# Binding the Basic Strands of a Matrixin Metalloprotease

The target is a matrixin family metalloprotease from Actinomycetes, and the binder is a 69-residue miniprotein. The covered surface centres on target strands rich in positive charge, with R72, K88, K90 and K100 beside C70, H97, G98 and G99. Around them lie loops carrying R19, E21, E66 to N69, and G92 to Y95. The binder lays helix 1 and helix 2, both rich in acids, across this surface; helix 3 stays off it.

No measured affinity supports anything here: structures and outcomes alike are computed. Each mutant starts from the best design so far and takes its place, with all its replacements, only if predicted to bind more strongly.

Target sequence: MTATQTDVDPKDSPEKPWRREGDAKVRVVFETHALSDRYRQMVTRAADIWSASPCIAAVAADRCAEGDNCVRVVEQKADGRSTDGEFKGKDGKKYRHGGKITLYTALLDRNTDQGALATVVHEMGHALGLVHRLDTASVMNSHTDQHTNPIPDATDFANLAVIYGREGPAQSALA

Starting design: MTREELYREMLEELEEFLEENEEEDAEDREDDDSVFLYIFRHYFGADAEDSPEFVALLELFRRLRRRRR

Structure prediction before any mutation:
Amino acid sequence: MTATQTDVDPKDSPEKPWRREGDAKVRVVFETHALSDRYRQMVTRAADIWSASPCIAAVAADRCAEGDNCVRVVEQKADGRSTDGEFKGKDGKKYRHGGKITLYTALLDRNTDQGALATVVHEMGHALGLVHRLDTASVMNSHTDQHTNPIPDATDFANLAVIYGREGPAQSALA
Amino acid sequence: MTREELYREMLEELEEFLEENEEEDAEDREDDDSVFLYIFRHYFGADAEDSPEFVALLELFRRLRRRRR
């Protein structure tokens, strides 16, 4: 790693990057078969949002295929925590090999669509390797709610490029 | 890399995975075979799933996972 993410919360747990294969975009599949229609639609929307990055192809699909960079997305009705969602990676020491997003519907069902979408976008950001941002306006800030803009800001996308970008001249085959 | 080097590198990565994920729920452990296949395909490709390396690594992975419980 030649660079690090900027404006990050130093209290966050580290996230691991997915393995890169040459110059290809990193494709990550968010598996939705376990979700209600509301959260399936939000995962689809959030994947489109993150795919604005030239480095990432985030895809919502009913099921992952063998060999996919796969993140399962599930709902839990009971909320033993004070949070709307959680990401947990299945990681080695260097690279992410899989992961799971849990959406805690006891709280999320009472949130606005904007707040729920912000939670989904936030947890996908972690799945892609992003940590918390210090800027309270960022969807990657440790706190999100119904007022949070679910669209990642320019720094969030720059942090993805730090993780997955191709260092080189501007004329490189950028995707 | 030689096939022997690939085997050792994959084994190391499997051991690191098991170390990093020791505190999984039983439900989460059913995904571990999917992670094995993911890592195997990175080192050997999808077409090698009938190979002696696949059989040996899968059996070893399952034994190591069992001992860490």
């Amino acid at each position: 790693m030649t660079a690090t993410q900027t404006d990050v919360d130093p209290k966050d747990s580290p996230e691991k990057p997915w393995r890169r294969e040459g110059d290809a975009k990193v494709r990550v599949v968010f598996e939705t078969h376990a979700l209600s229609d509301r959260y399936r639609q939000m995962v689809t929307r959030a994947a489109d949002i993150w795919s604005a990055s030239p480095c990432i192809a985030a895809v919502a699909a009913d099921r992952c295929a063998e060999g996919d960079n796969c993140v399962r997305v599930v709902e839990q009705k009971a909320d033993g925590r004070s949070t709307d969602g959680e990401f947990k990676g299945k990681d080695g020491k260097k690279y992410r090999h899989g992961g799971k997003i849990t959406l805690y519907t006891a709280l999320l069902d009472r949130n606005t669509d904007q707040g729920a979408l912000a939670t989904v976008v936030h947890e996908m950001g972690h799945a892609l390797g992003l940590v918390h941002r210090l800027d309270t306006a960022s969807v990657m800030n440790s706190h999100t709610d119904q007022h949070t803009n679910p669209i990642p800001d320019a720094t969030d996308f720059a942090n993805l490029a730090v993780i997955y970008g191709r260092e080189g001249p501007a004329q490189s085959a950028l995707a | 890399m030689t096939r022997e080097e690939l085997y050792r590198e994959m084994l190391e990565e499997l051991e690191e995975f098991l170390e990093e994920n020791e505190e999984e729920d039983a439900e989460d452990r059913e995904d571990d075979d999917s992670v094995f296949l993911y890592i195997f395909r990175h080192y050997f490709g999808a077409d090698a799933e009938d190979s002696p390396e696949f059989v040996a690594l899968l059996e070893l992975f399952r034994r190591l996972r069992r001992r860490r419980r």

## Charged and polar contacts along both helices

What happens when E24->Q, in the loop between the helices, joins H42->Q on helix 2? The mutant is predicted to weaken binding. In the best design so far, binder E24 forms a salt bridge with the target's K90, while H42 hydrogen-bonds to the target's R19 and E21. The mutant's pose is too uncertain to show new contacts. Neutral Q24 probably gives up the charge pairing with K90.

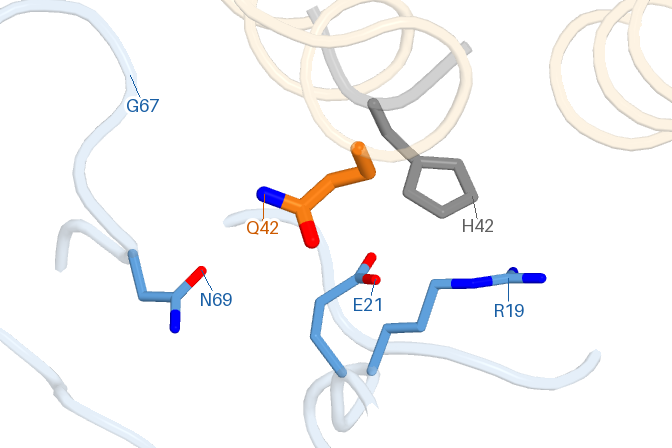
Close-up of H42->Q, with the old side chain gray, the new one orange and the target's R19, E21, G67 and N69 blue. These views use one predicted model apiece and draw its polar contacts as dashes; the text follows the consensus of the predictions, so the two can differ.

How does the design respond to E16->Q and E19->L on helix 1, with D31->E and R41->Y on helix 2? Binding is predicted to weaken. Before, binder E16 packs against the target's K93 and E19 pairs with it by charge; D31 pairs with the target's R72, and R41 hydrogen-bonds to the backbone of the target's E66. No new contact can be read reliably. Uncharged L19 likely costs the attraction to K93.

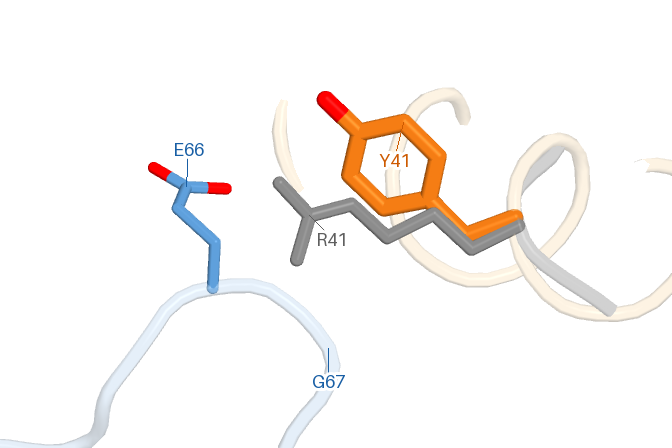
Close-up of R41->Y laid onto the earlier design's pose, with the target's E66 and G67.

What if helix 2 takes V35->A and R41->E together? This mutant, too, is predicted to weaken binding. Binder V35 packs on the target's H97, and R41 sits against the target's E66. The replacements' own contacts remain unresolved. One plausible cause is repulsion, since E41 would bring a negative charge towards acidic E66.

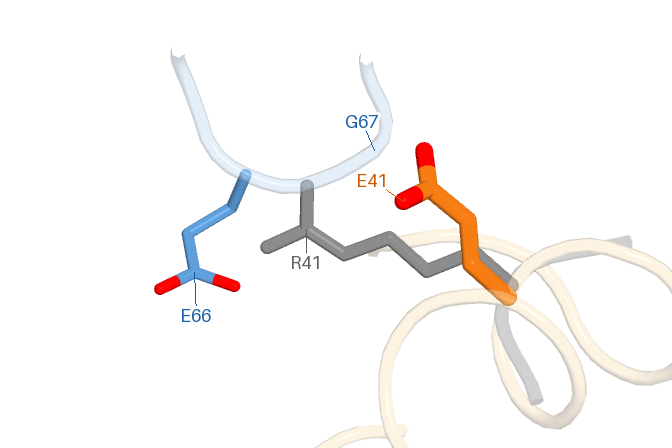
Close-up of R41->E laid onto the earlier design's pose, with the target's E66 and G67.

Can the binder do without three acids, through E13->I on helix 1, E24->Q in the loop and D32->T on helix 2? The mutant is predicted to weaken binding greatly. Binder E13 had paired with the target's R19 and hydrogen-bonded to H97; E24 and D32 had both paired with the target's K90. What replaces these contacts is unclear, but losing three negative charges against a basic surface probably hurts.

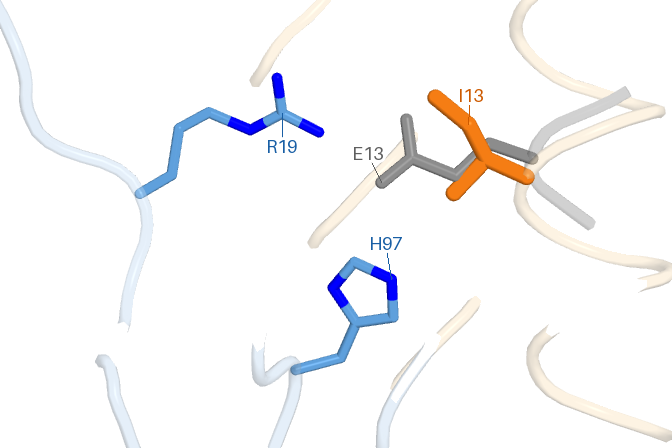
Close-up of E13->I laid onto the earlier design's pose, with the target's R19 and H97.

What do D31->Q and H42->M do on helix 2? They are predicted to weaken binding. Binder D31 had a salt bridge with the target's R72, and H42 had hydrogen bonds to R19 and E21. The new side chains have no trustworthy placement. M42 probably cannot replace the histidine's hydrogen bonds.

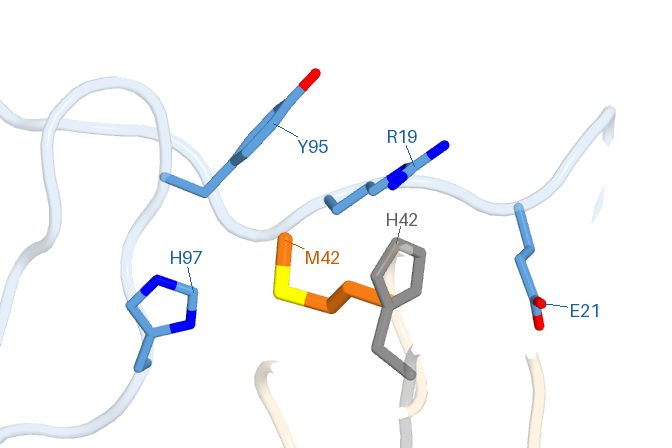
Close-up of H42->M, with the target's R19, E21, Y95 and H97.

## Around K88, K90 and D91

How do F17->Y on helix 1, E24->D in the loop and D28->E on helix 2 fare together? The mutant is predicted to strengthen binding and becomes the best design so far. Binder F17 packed on the target's K90 and H97; Y17 keeps K90, adding a hydrogen bond, but leaves H97. D24 pairs with both K88 and K90, where E24 reached only K90. E28 trades salt bridges with R72 and K100 for packing on K88, and its backbone still bonds to K90. D32 loses its salt bridge with K90. The tyrosine's polar hydroxyl may help, though the three replacements cannot be separated.

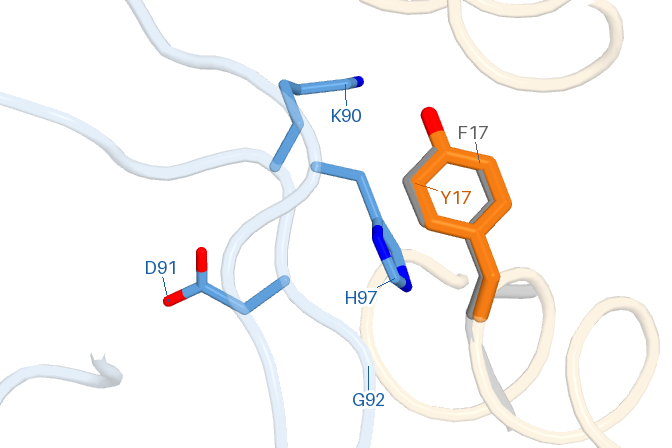
Close-up of F17->Y, with the target's K90, D91, G92 and H97.

What follows from E16->D and N21->Y on helix 1? Binding is predicted to weaken greatly. Binder E16 packs on the target's K93, and the side chain of N21 hydrogen-bonds to the backbone of D91. Neither new residue has a dependable pose. Tyrosine is much bulkier than asparagine, so it may not fit in the same space.

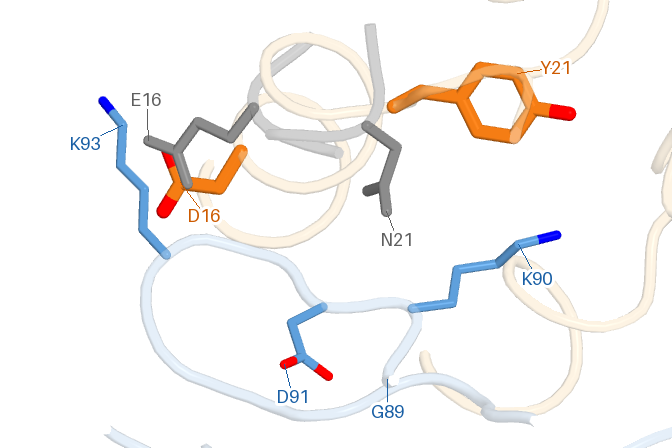
Close-up of E16->D and N21->Y, with the target's G89, K90, D91 and K93.

## The middle of helix 2

Two helix 2 residues change next: D31->M and Y38->V. What is the effect? The mutant is predicted to strengthen binding greatly, and it becomes the best design so far. Binder D31 had a salt bridge with the target's R72; M31 instead packs across C70, R72, K90, G98 and G99. V38 keeps only G67 of the tyrosine's contacts, giving up D68, H97 and a hydrogen bond to N69. Nearby, E27 gains a salt bridge with K100 and L37 packs on G67, while E13 no longer packs on H97. Methionine's long, nonpolar side chain probably suits this broad contact, but the pair was tested together.

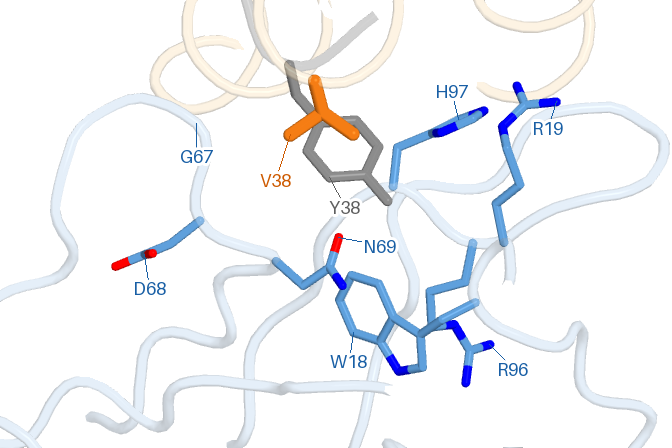
Close-up of Y38->V, with the target's W18, R19, G67, D68, N69, R96 and H97.

## Helix 1 and its neighbours

What if E13->Q, E16->G and Y17->L on helix 1 accompany D24->E in the loop? This mutant is predicted to weaken binding greatly. Before, binder E13 pairs with the target's R19, E16 packs on K93, Y17 hydrogen-bonds to K90, and D24 pairs with K88 and K90. Their successors cannot be placed with confidence. Neutral Q13 probably loses the charge attraction to R19.

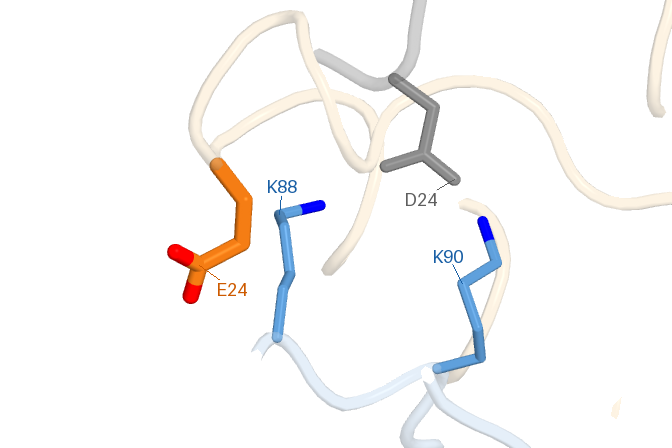
Close-up of D24->E laid onto the earlier design's pose, with the target's K88 and K90.

Would Y17->F on helix 1, D24->E in the loop and H42->M on helix 2 be tolerated? Binding is predicted to weaken greatly. The best design so far has binder Y17 bonded to the target's K90, D24 paired with K88 and K90, and H42 bonded to R19 and E21. The new arrangement is uncertain. F17 lacks the hydroxyl, so it likely forfeits the hydrogen bond to K90.

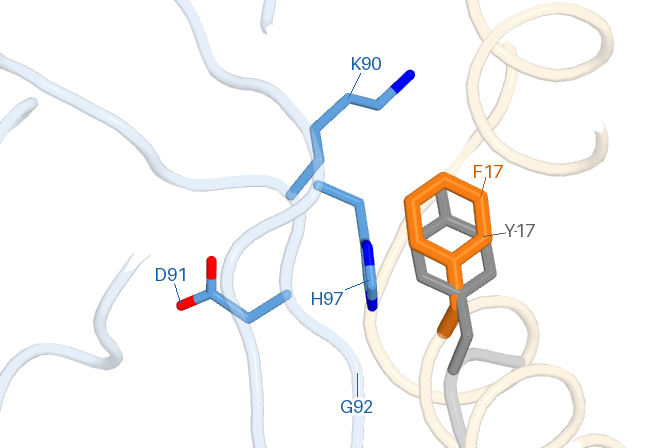
Close-up of Y17->F, with the target's K90, D91, G92 and H97.

And Y17->K on helix 1 with M31->H and L37->S on helix 2? The prediction is again much weaker binding. Binder Y17 contacts the target's K90, M31 packs broadly around R72 and G99, and L37 packs on E66 and G67. No clear contacts emerge for the new residues. K17 would place positive charge near K90, a likely source of repulsion.

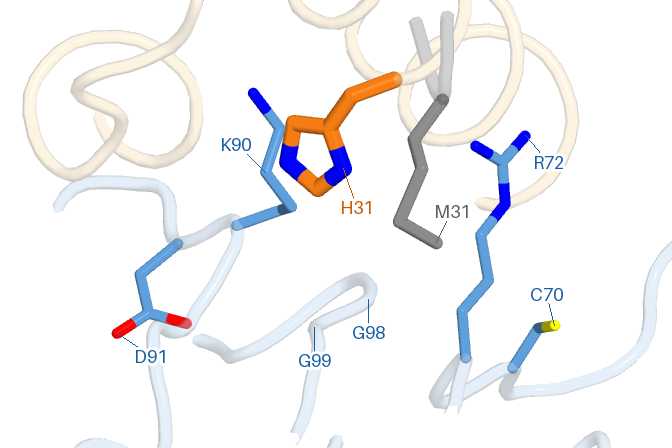
Close-up of M31->H laid onto the earlier design's pose, with the target's C70, R72, K90, D91, G98 and G99.

What do larger aromatics do, with N21->Y on helix 1 and E28->W and E30->W on helix 2? The mutant is predicted to weaken binding greatly, despite new packing. Y21 touches the target's K90 but loses the bond to D91's backbone. W28 packs on K88, K90, G99 and K100, replacing a salt bridge with K88 and a backbone hydrogen bond to K90. W30 packs on C70 and R72, where E30 had paired with R72. D24 also loses K88, and E13 its bond to H97. Losing negative charge beside basic residues may outweigh the packing.

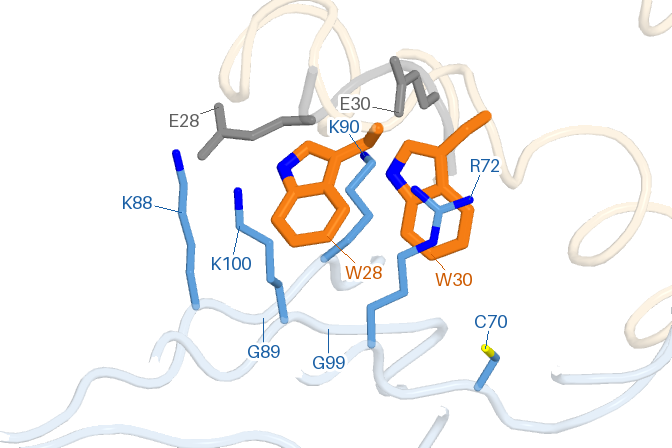
Close-up of E28->W and E30->W, with the target's C70, R72, K88, G89, K90, G99 and K100.

How about Y17->L and E20->K on helix 1 with L37->F on helix 2? Binding is predicted to weaken greatly. Binder Y17 bonds to the target's K90, E20 packs on G92, and L37 packs on E66 and G67. The replacements have no settled contacts. K20 probably adds unfavourable positive charge near this lysine-rich surface.

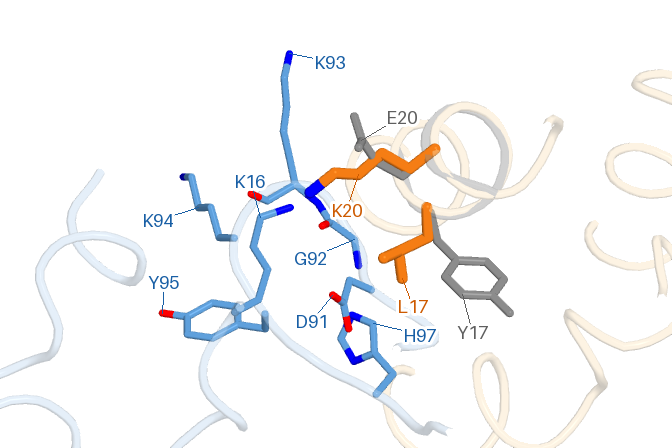
Close-up of Y17->L and E20->K laid onto the earlier design's pose, with the target's K16, D91, G92, K93, K94, Y95 and H97.

## Helix 2's E66 contact and helix 3

Now R41->K on helix 2 is combined with A56->E, R65->A and R66->A on helix 3; what changes? The mutant is predicted to strengthen binding and becomes the best design so far. Contacts do not explain why. K41 loses the hydrogen bond to the backbone of the target's E66 and only grazes G67. The helix 3 positions touch nothing steadily, before or after. H42 gains packing on E21, while M31 loses G98 and L37 loses G67. A more negative binder may be drawn more strongly to the basic target.

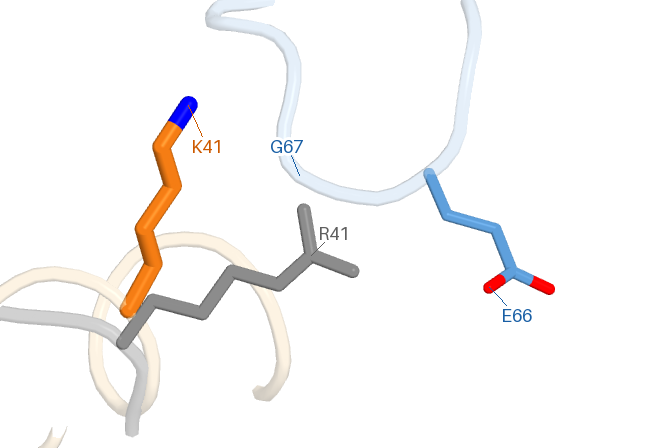
Close-up of R41->K, with the target's E66 and G67.

## Helix 2 and the loops at its ends

What comes of E28->D and I39->Q on helix 2 with E49->K in the following loop? Binding is predicted to weaken greatly. D28 pairs with the target's R72 and K90 but loses E28's contacts with K88 and its backbone bond to K90. Q39 still packs on H97 and adds a hydrogen bond. K49 forms a salt bridge with E66, where E49 had sat close with like charge. These gains leave the large drop mostly unexplained; the shorter D28 may simply not reach K88.

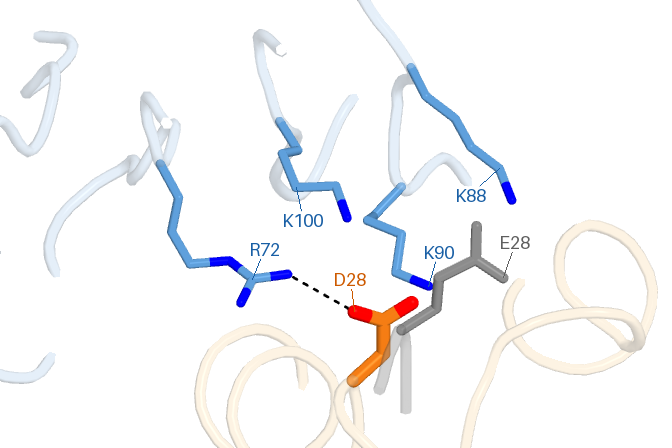
Close-up of E28->D, with the target's R72, K88, K90 and K100.

Finally for these regions, what if E19->S and N21->Q on helix 1 join D24->E in the loop and E30->L on helix 2? The mutant is predicted to weaken binding greatly. S19 hardly meets the target's K93, which E19 had held by a salt bridge. Q21 keeps the bond to D91's backbone. E24 loses D24's pairing with K88 and K90, and E28 also lets go of K88. L30 makes no steady contact, E30 having made only a marginal one with R72. D32 regains K90 and Y17 packs on D91 and H97, but the lost charge pairs probably cost more.

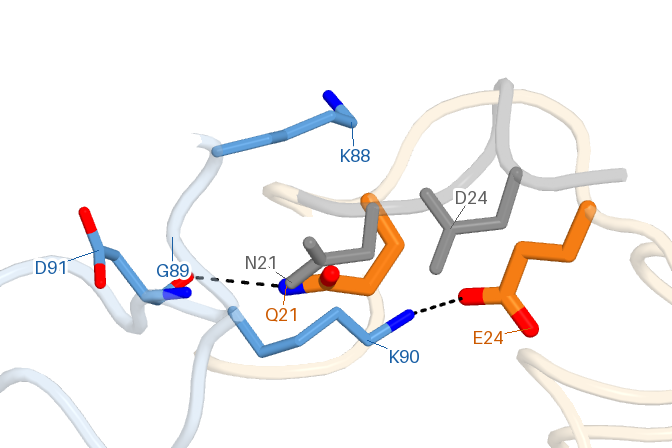
Close-up of N21->Q and D24->E, with the target's K88, G89, K90 and D91.

## What this target wants from a binder

The overall best design is the mutant that brought in K41, E56, A65 and A66, on top of Y17, D24, E28, M31 and V38. It is predicted to bind far more strongly than the start, with a confidently modelled interface.

Final design: MTREELYREMLEELEEYLEENEEDDAEEREMDDSVFLVIFKHYFGADAEDSPEFVELLELFRRLAARRR

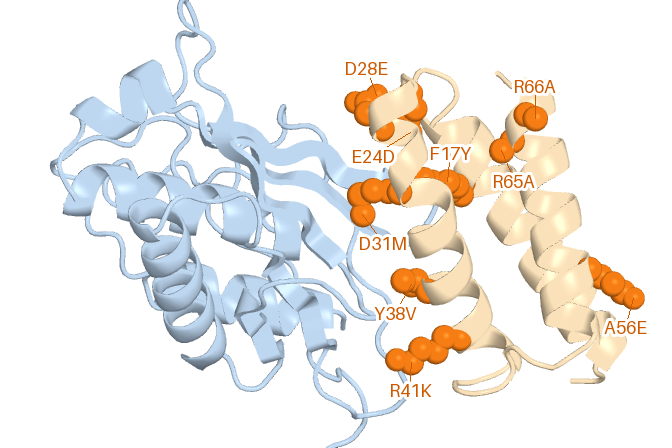
The whole final complex, with the target pale blue, the binder pale orange and the side chains that differ from the start as orange spheres.

Every mutant combined replacements, so these lessons describe what the predictions favor, not the proven effect of any one residue.

Acids facing the target's basic residues carry much of the interface: E13 towards R19, E19 towards K93, and D24 and E28 towards K88. Length seems to matter as well as charge. Aspartate is favored at 24 and glutamate at 28, and mutants that reverse either choice do worse.

At 17, tyrosine is favored over phenylalanine, leucine and lysine. At 21, asparagine is the safe choice: tyrosine and glutamine appear only in weaker mutants, even though glutamine keeps the bond to D91. H42 likewise looks worth keeping for its contacts with R19 and E21.

Position 31 favors methionine, which packs around R72, K90 and G99; glutamate, glutamine and histidine all appear in weaker mutants. V35, L37 and I39 supply further nonpolar contact, and changes there never accompany a gain. At 41, lysine is acceptable, while tyrosine and glutamate are not favored.

Avoid adding positive charge to helix 1, and avoid trading its acids for neutral residues. Do not judge by new contacts alone: mutants that gained packing or a salt bridge were still predicted to bind much more weakly.